The target is a DUF3892 domain-containing protein from Archangiaceae.

Target sequence: MASKWADYIITAVRFDTTGSRRIISLRVYPDEGSSLGESAVWSFEQVAQAILNGSTFVTATKNSNGKLDKGASVELSLRTRRDDTAKDNLDNLPTF

Starting nanobody, numbered sequentially along the chain: EVQLVESGGGLVQAGGSLRLSCVASGIISEKNPLAWYRQPPGNERDWVATILGGLPAYADSVKGRFTVSRDNAKNTLYLQMNSLEPEDTATYYCWDFKNAIWGQGTLVTVSS

This is the structural model for those sequences.
């Protein structure tokens, strides 16, 4: 008996073509336990909204047998706008 | 139990417009992702558009021509299809990601 990994499974991403390498869209499947539903492409904003609404997401990759290997749970985080050499400046701010 | 019923399909000439509706029999939360898919004759079902809250996403083949929207007061999902092409010919289905249910579909035929 297979159990669900999450509410949704992400199998692919599209980045913008600029140097920022921001995720703009993701391929999402509903996790139906022993099978997947139909996939769709969601924008980054849709996935973020769903996470904030309490839905869970995991990544997955296809193996050589055509089945999915579970990846990692997805979370939202904040970061500063990144150039190619800069560290994330949020880590340098004072704590309170 | 939620049921979905699509309507608004029909025969339209290329370049024309059509508005599809998908009416839910029960209240569907705005947090609930809804989508349109289509199945061209003899082909698999393809994703067209998704809406979550007020946030839409579209397949590349329909961007700029189709608009997905929802009216929460009427429990209705819409697909406004403009600049229709013969390649848009398909049975169009609405899909509720949370309840994992499909509508029965509505046929759109675009003549050249």
């Amino acid at each position: 008996m297979a159990s669900k990994w999450a509410d949704y499974i992400i199998t692919a991403v599209r980045f913008d073509t600029t140097g920022s390498r921001r995720i703009i869209s993701l391929r999402v499947y509903p996790d139906e336990g022993s099978s997947l539903g139909e996939s769709a492409v969601w924008s980054f904003e849709q996935v973020a909204q769903a996470i904030l609404n309490g839905s869970t997401f995991v990544t997955a990759t296809k193996n050589s047998n055509g089945k999915l290997d579970k990846g990692a749970s997805v979370e939202l985080s904040l970061r500063t706008r990144r150039d190619d050499t800069a560290k994330d400046n949020l880590d340098n701010l004072p704590t309170f | 139990e939620v049921q979905l019923v699509e309507s608004g399909g029909g025969l339209v000439q290329a370049g024309g417009s059509l508005r599809l509706s998908c009416v839910a029999s029960g209240i569907i939360s705005e947090k609930n992702p809804l989508a349109w898919y289509r199945q061209p004759p003899g082909n698999e079902r393809d994703w067209v558009a998704t809406i979550l809250g007020g946030l839409p996403a579209y397949a590349d083949s329909v961007k700029g021509r189709f608009t997905v929207s929802r009216d929460n007061a009427k429990n209705t999902l819409y697909l406004q299809m403009n600049s229709l092409e013969p390649e848009d010919t398909a049975t169009y289905y609405c899909w509720d990601f949370k309840n994992a249910i499909w509508g029965q579909g509505t046929l759109v035929t675009v003549s050249s």

All structures and changes in binding described here were computed, and none was measured in the laboratory.

## Trial 1: Leu55Phe

The starting design served as the reference. Its Leu55, in CDR2, lay against the target's helical Glu45, Gln46 and Gln49 and made a backbone hydrogen bond to Gln46. The Leu55Phe variant was predicted to be a weaker binder. It had no reliable pose, although a rigid ring may have suited this surface less well than leucine.

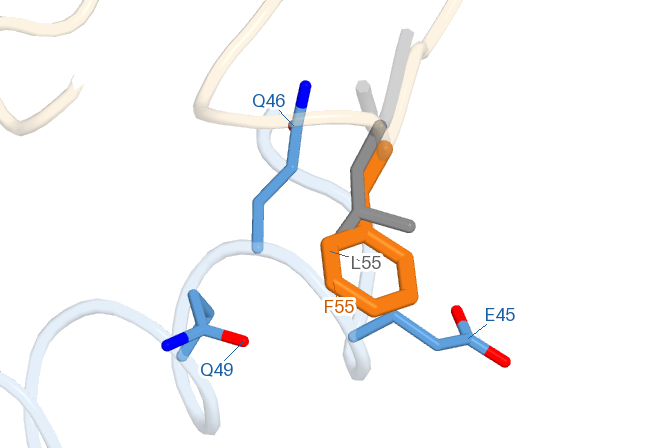
Leu55Phe beside target Glu45, Gln46 and Gln49, with the old side chain gray, the new one orange and target residues blue. Each close-up shows one of several predicted models, with close polar atoms joined by dashes; some don't hold up in repeat predictions, and the text doesn't count them.

## Trial 2: Leu52Lys

Leu52, also in CDR2, rested on the target's Gln46, Gln49 and Ala50. In the modelled complex, Leu52Lys bound less favorably than the reference. Its placement was uncertain, but a long, charged side chain probably made a poor match for this uncharged patch.

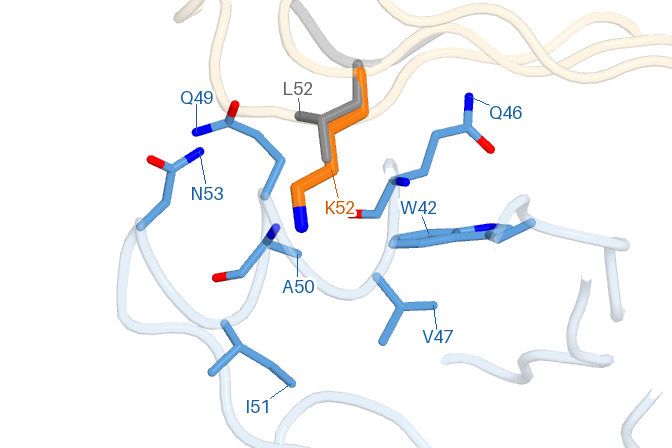
Leu52Lys laid onto the reference pose, near target Gln46, Gln49 and Ala50.

## Trial 3: Leu52Met

When methionine replaced the same leucine against the target helix, predicted binding declined. Again no dependable pose emerged. Since methionine is also nonpolar, leucine's branched shape may have mattered as well as its hydrophobicity.

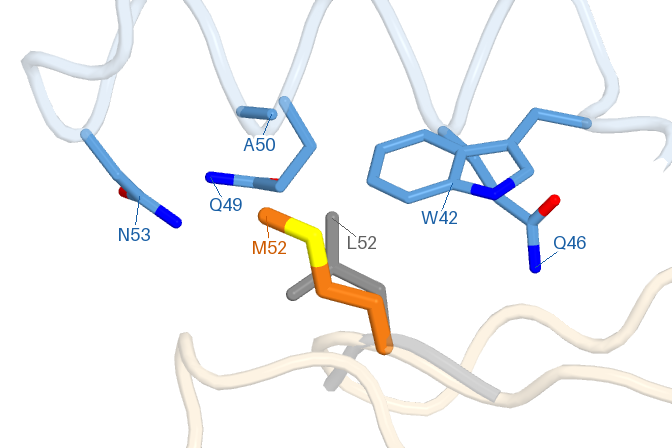
Leu52Met laid onto the reference pose, near target Gln46, Gln49 and Ala50.

## Trial 4: Ala57Asn

Ala57 of CDR2 touched the target's Trp42. With Ala57Asn, the complex was expected to form more readily. Asn57 hydrogen-bonded to the backbone of target Val41 and lay against Ser43, suggesting that a small amide suited the exposed polar groups of this strand. The variant became the reference.

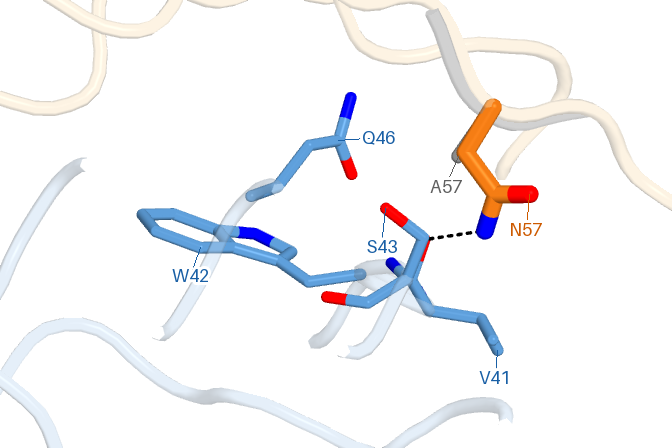
Ala57Asn beside target Val41, Trp42 and Ser43.

## Trial 5: Gly53Gln

The binder's Gly53, in CDR2, had no persistent contact with the target. The computed result for Gly53Gln was a large gain over the reference. The glutamine lay along target Gln49 and hydrogen-bonded to target Asn53, while the binder's Thr50 picked up packing against Trp42. The added side chain probably extended the interface along the helix, pairing amide with amide. This variant became the reference.

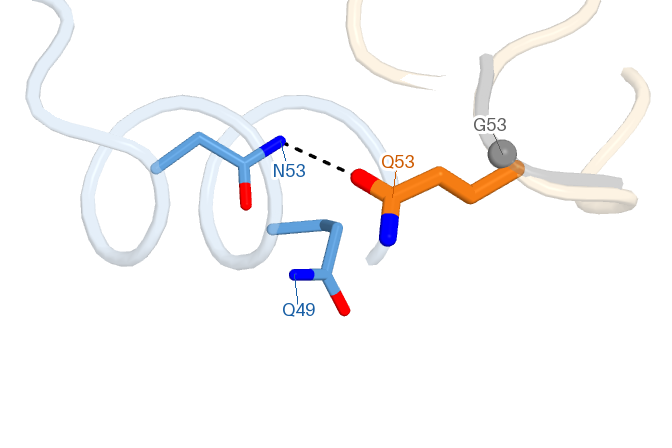
Gly53Gln beside target Gln49 and Asn53.

## Trial 6: Pro56Thr

Pro56 of CDR2 only grazed the target's Gln46. The Pro56Thr variant was predicted to be a roughly equivalent binder. Threonine made the same marginal contact, so this side chain apparently contributed little. Proline was retained.

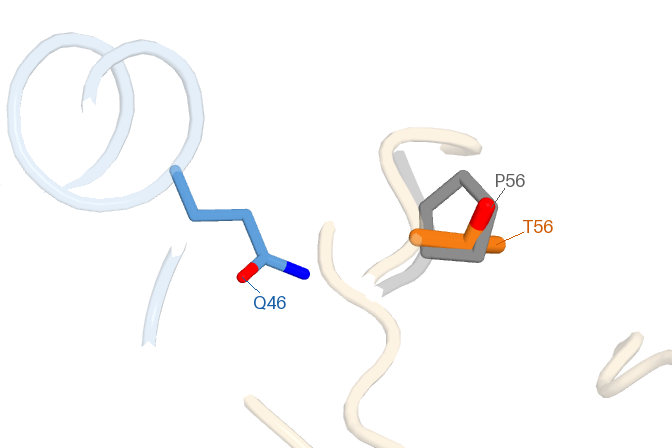
Pro56Thr beside target Gln46.

## Trial 7: Pro33Phe

Pro33, in CDR1, sat against the target's Trp42. In the model, Pro33Phe bound far less favorably than the reference. Phenylalanine reached both Trp42 and Gln46, and the binder's Thr50 gained a hydrogen bond to Gln46. However, Thr50 lost its packing on Trp42, as did the framework's Tyr37 on target Ser39. Replacing the compact proline may have disturbed the seating of neighboring residues.

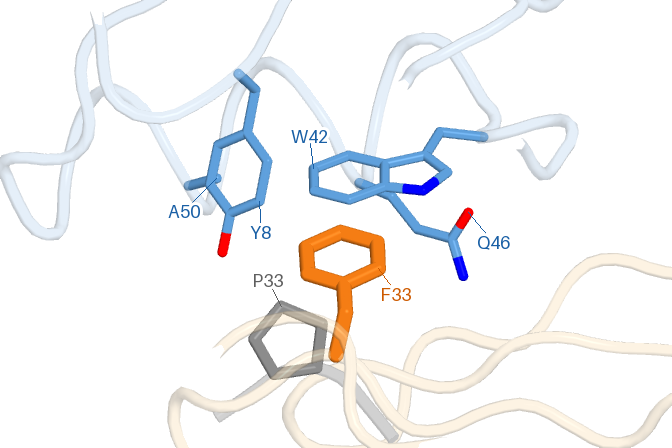
Pro33Phe beside target Tyr8, Trp42 and Gln46.

## Trial 8: Thr50Leu

Thr50 of CDR2 lay against the target's Trp42 and made a backbone hydrogen bond to Gln46. When Thr50Leu was introduced, predicted binding held about steady. Leucine kept both interactions and added packing on Gln46, which suggested that the threonine hydroxyl was dispensable. The reference was unchanged.

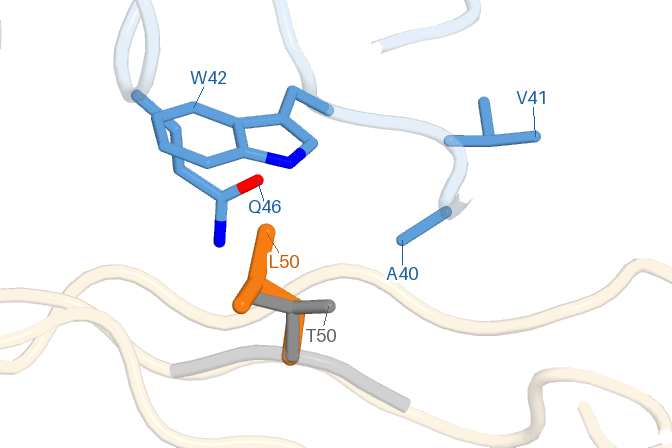
Thr50Leu beside target Trp42 and Gln46.

## Trial 9: Asn57Tyr

Asn57 was hydrogen-bonded to the target's Val41 backbone and touched Ser43. With Asn57Tyr, the complex was expected to form much less readily. No trustworthy pose was found. Tyrosine was plausibly too large for a site that had accommodated alanine and asparagine.

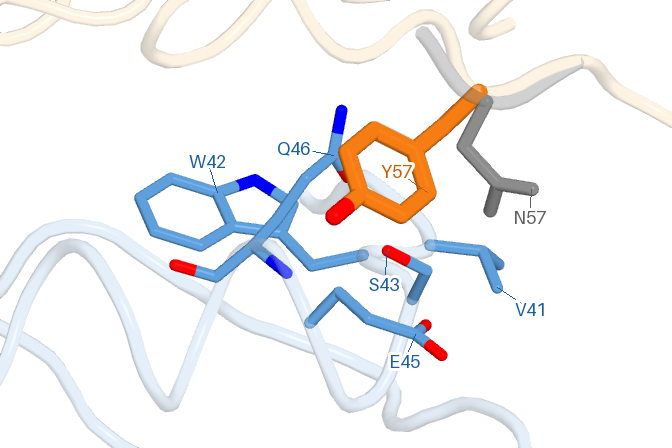
Asn57Tyr laid onto the reference pose, near target Val41, Trp42 and Ser43.

## Trial 10: Pro33Val and Leu52Val

Pro33 contacted the target's Trp42, and Leu52 covered Gln46, Gln49 and Ala50. The computed result for Pro33Val with Leu52Val was a large loss. Val33 still touched Trp42, whereas Val52 met Trp42 and Gln46 but no longer Gln49 or Ala50. Thr50 and Tyr37 lost packing on target Trp42 and Ser39, respectively, while the binder's Gln53 and Ala100 gained packing on target Asn53 and Glu32. The interface seemed to have shifted, but neither substitution could be held responsible alone.

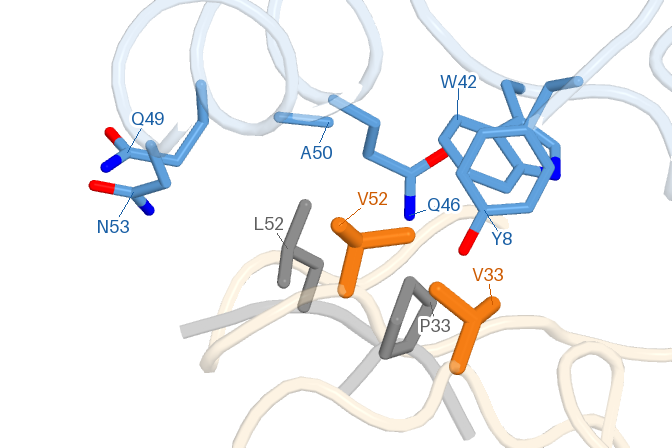
Pro33Val and Leu52Val near target Trp42, Gln46, Gln49 and Ala50.

## Trial 11: Gln53Glu

The binder's Gln53 lay along target Gln49 and hydrogen-bonded to target Asn53. The Gln53Glu variant was predicted to be a weaker binder. Glutamate kept both interactions, so the contacts did not explain the loss. One possibility was the cost of partly burying a charge against neutral partners.

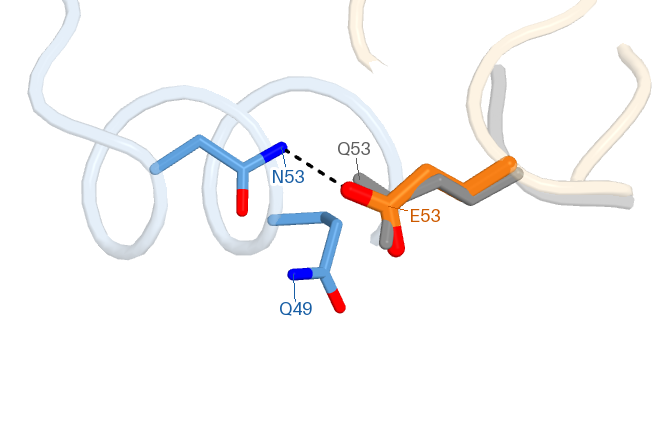
Gln53Glu beside target Gln49 and Asn53.

## Trial 12: Thr50Ser

Thr50Ser removed a methyl group from the residue that met the target's Trp42. In the modelled complex, this variant bound less favorably than the reference. Serine preserved the backbone hydrogen bond to Gln46 but lost the tryptophan contact. Threonine and leucine probably supplied nonpolar surface that serine lacked.

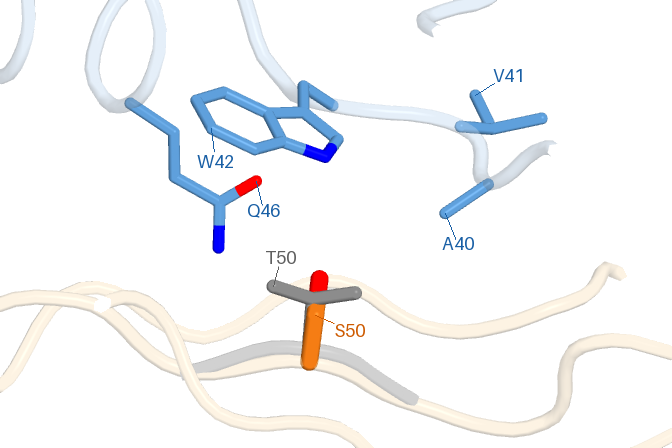
Thr50Ser beside target Trp42 and Gln46.

## Trial 13: Ile51Thr

Ile51 of CDR2 made only glancing contact with the target's Gln46. When Ile51Thr was introduced, predicted binding stayed about level. Threonine was equally peripheral, which likely explained the tolerance. Isoleucine was kept.

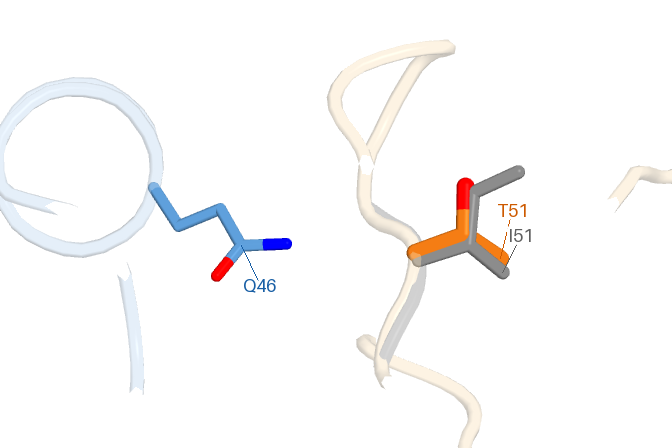
Ile51Thr beside target Gln46.

## Trial 14: Ile51Lys and Leu55Pro

Ile51 brushed the target's Gln46, while Leu55 lay across Glu45, Gln46 and Gln49. With Ile51Lys and Leu55Pro together, the complex was expected to form far less readily. Its geometry could not be established. Proline might have distorted CDR2, or lysine unsettled its packing, but the trial did not separate these effects.

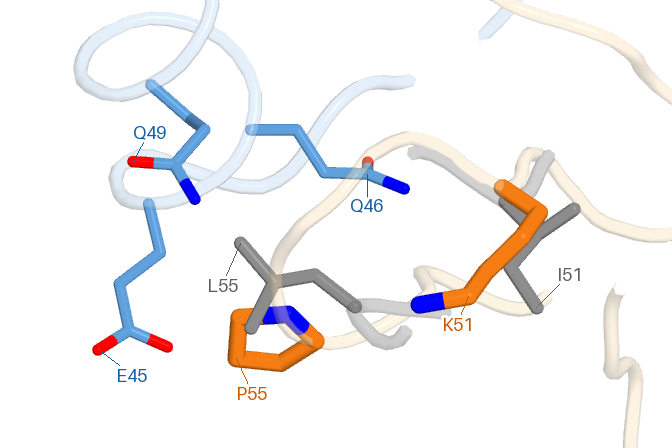
Ile51Lys and Leu55Pro near target Glu45, Gln46 and Gln49.

## Trial 15: Thr50Asn

Thr50Asn placed an amide where threonine had touched the target's Trp42. The computed result was a large loss relative to the reference. Asparagine hydrogen-bonded to target Gln46 and the Val41 backbone, but its Trp42 packing was gone, as was that of the binder's Tyr37 on Ser39. Hydrogen bonds apparently could not replace nonpolar contact here.

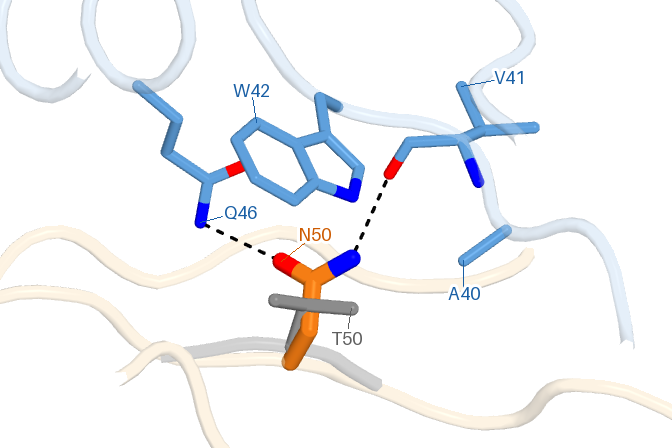
Thr50Asn beside target Val41, Trp42 and Gln46.

## Trial 16: Leu52Ser

Leu52Ser shortened the side chain that covered the target's Gln46, Gln49 and Ala50. The variant was predicted to be a much weaker binder, and it had no well-defined pose. Serine presumably left the patch uncovered, consistent with a need for leucine's size, shape and nonpolar character.

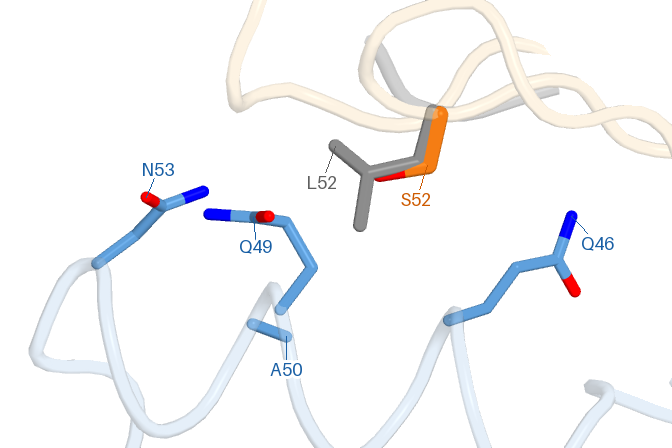
Leu52Ser laid onto the reference pose, near target Gln46, Gln49 and Ala50.

## Trial 17: Thr50Leu and Trp95Asn

Thr50 contacted the target's Trp42 and Gln46, while Trp95 of CDR3 skimmed Pro30 and Glu32. In the model, Thr50Leu with Trp95Asn bound more favorably than the reference. Leu50 kept the Trp42 packing and the backbone hydrogen bond to Gln46, and Asn95 made no lasting contact. Elsewhere, the binder's Arg45 formed a salt bridge with target Glu38, and its Phe97 gained contact with Val28 and Tyr29.

Because Thr50Leu alone had been neutral, the gain pointed to Trp95Asn or to the combination. Removing the bulky tryptophan may have let neighboring residues settle closer to the target. Both substitutions were kept.

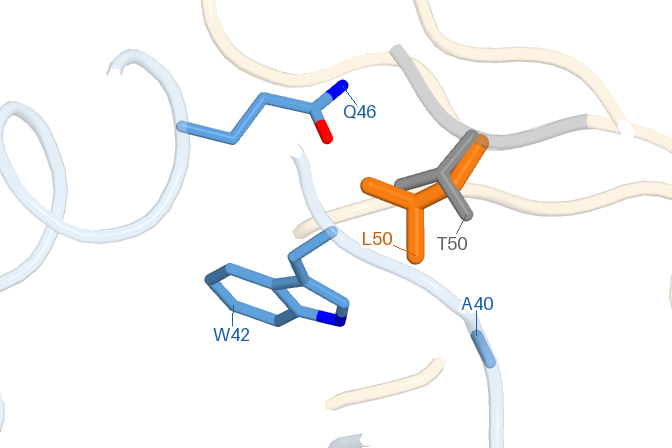
Thr50Leu, one of the two substitutions, beside target Ala40, Trp42 and Gln46.

## What the predictions favor

The best design carried Thr50Leu, Gly53Gln, Ala57Asn and Trp95Asn. It had a confidently modelled interface and was predicted to bind far better than the starting nanobody.

Final sequence: EVQLVESGGGLVQAGGSLRLSCVASGIISEKNPLAWYRQPPGNERDWVALILQGLPNYADSVKGRFTVSRDNAKNTLYLQMNSLEPEDTATYYCNDFKNAIWGQGTLVTVSS

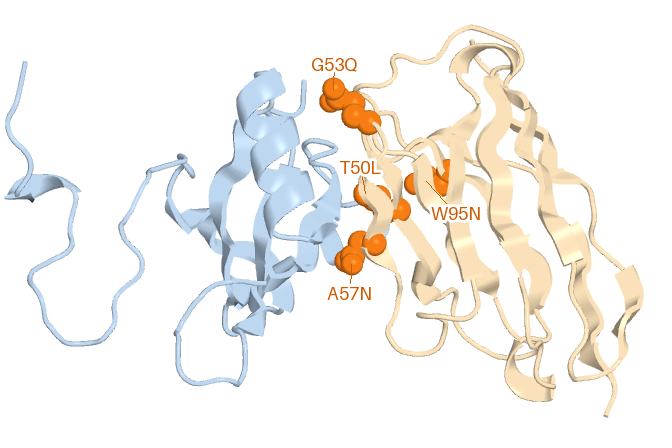
The final complex, with the target pale blue, the binder pale orange and the substituted side chains as orange spheres.

The predictions favor nonpolar cover for the target's Trp42, supplied by the binder's Pro33, Phe97 and either leucine or threonine at position 50. Along the target helix from Glu45 to Asn53, they favor leucines at binder positions 52 and 55 and a neutral glutamine at 53. A small amide at binder position 57 suits the target's Val41 backbone, and asparagine at 95 was favored alongside Leu50.

The framework contributed too, although these positions were not varied. Tyr37 and Trp102 met the target's Glu38, Trp47 covered Ala40 and Val41, and Arg45 and Asp60 formed salt bridges with Glu38 and Arg14, respectively.

Binder positions 51 and 56 tolerated threonine. The predictions argue against the aromatic replacements tried at 33, 55 and 57, serine or asparagine at 50, glutamate at 53, and every tested departure from leucine at 52.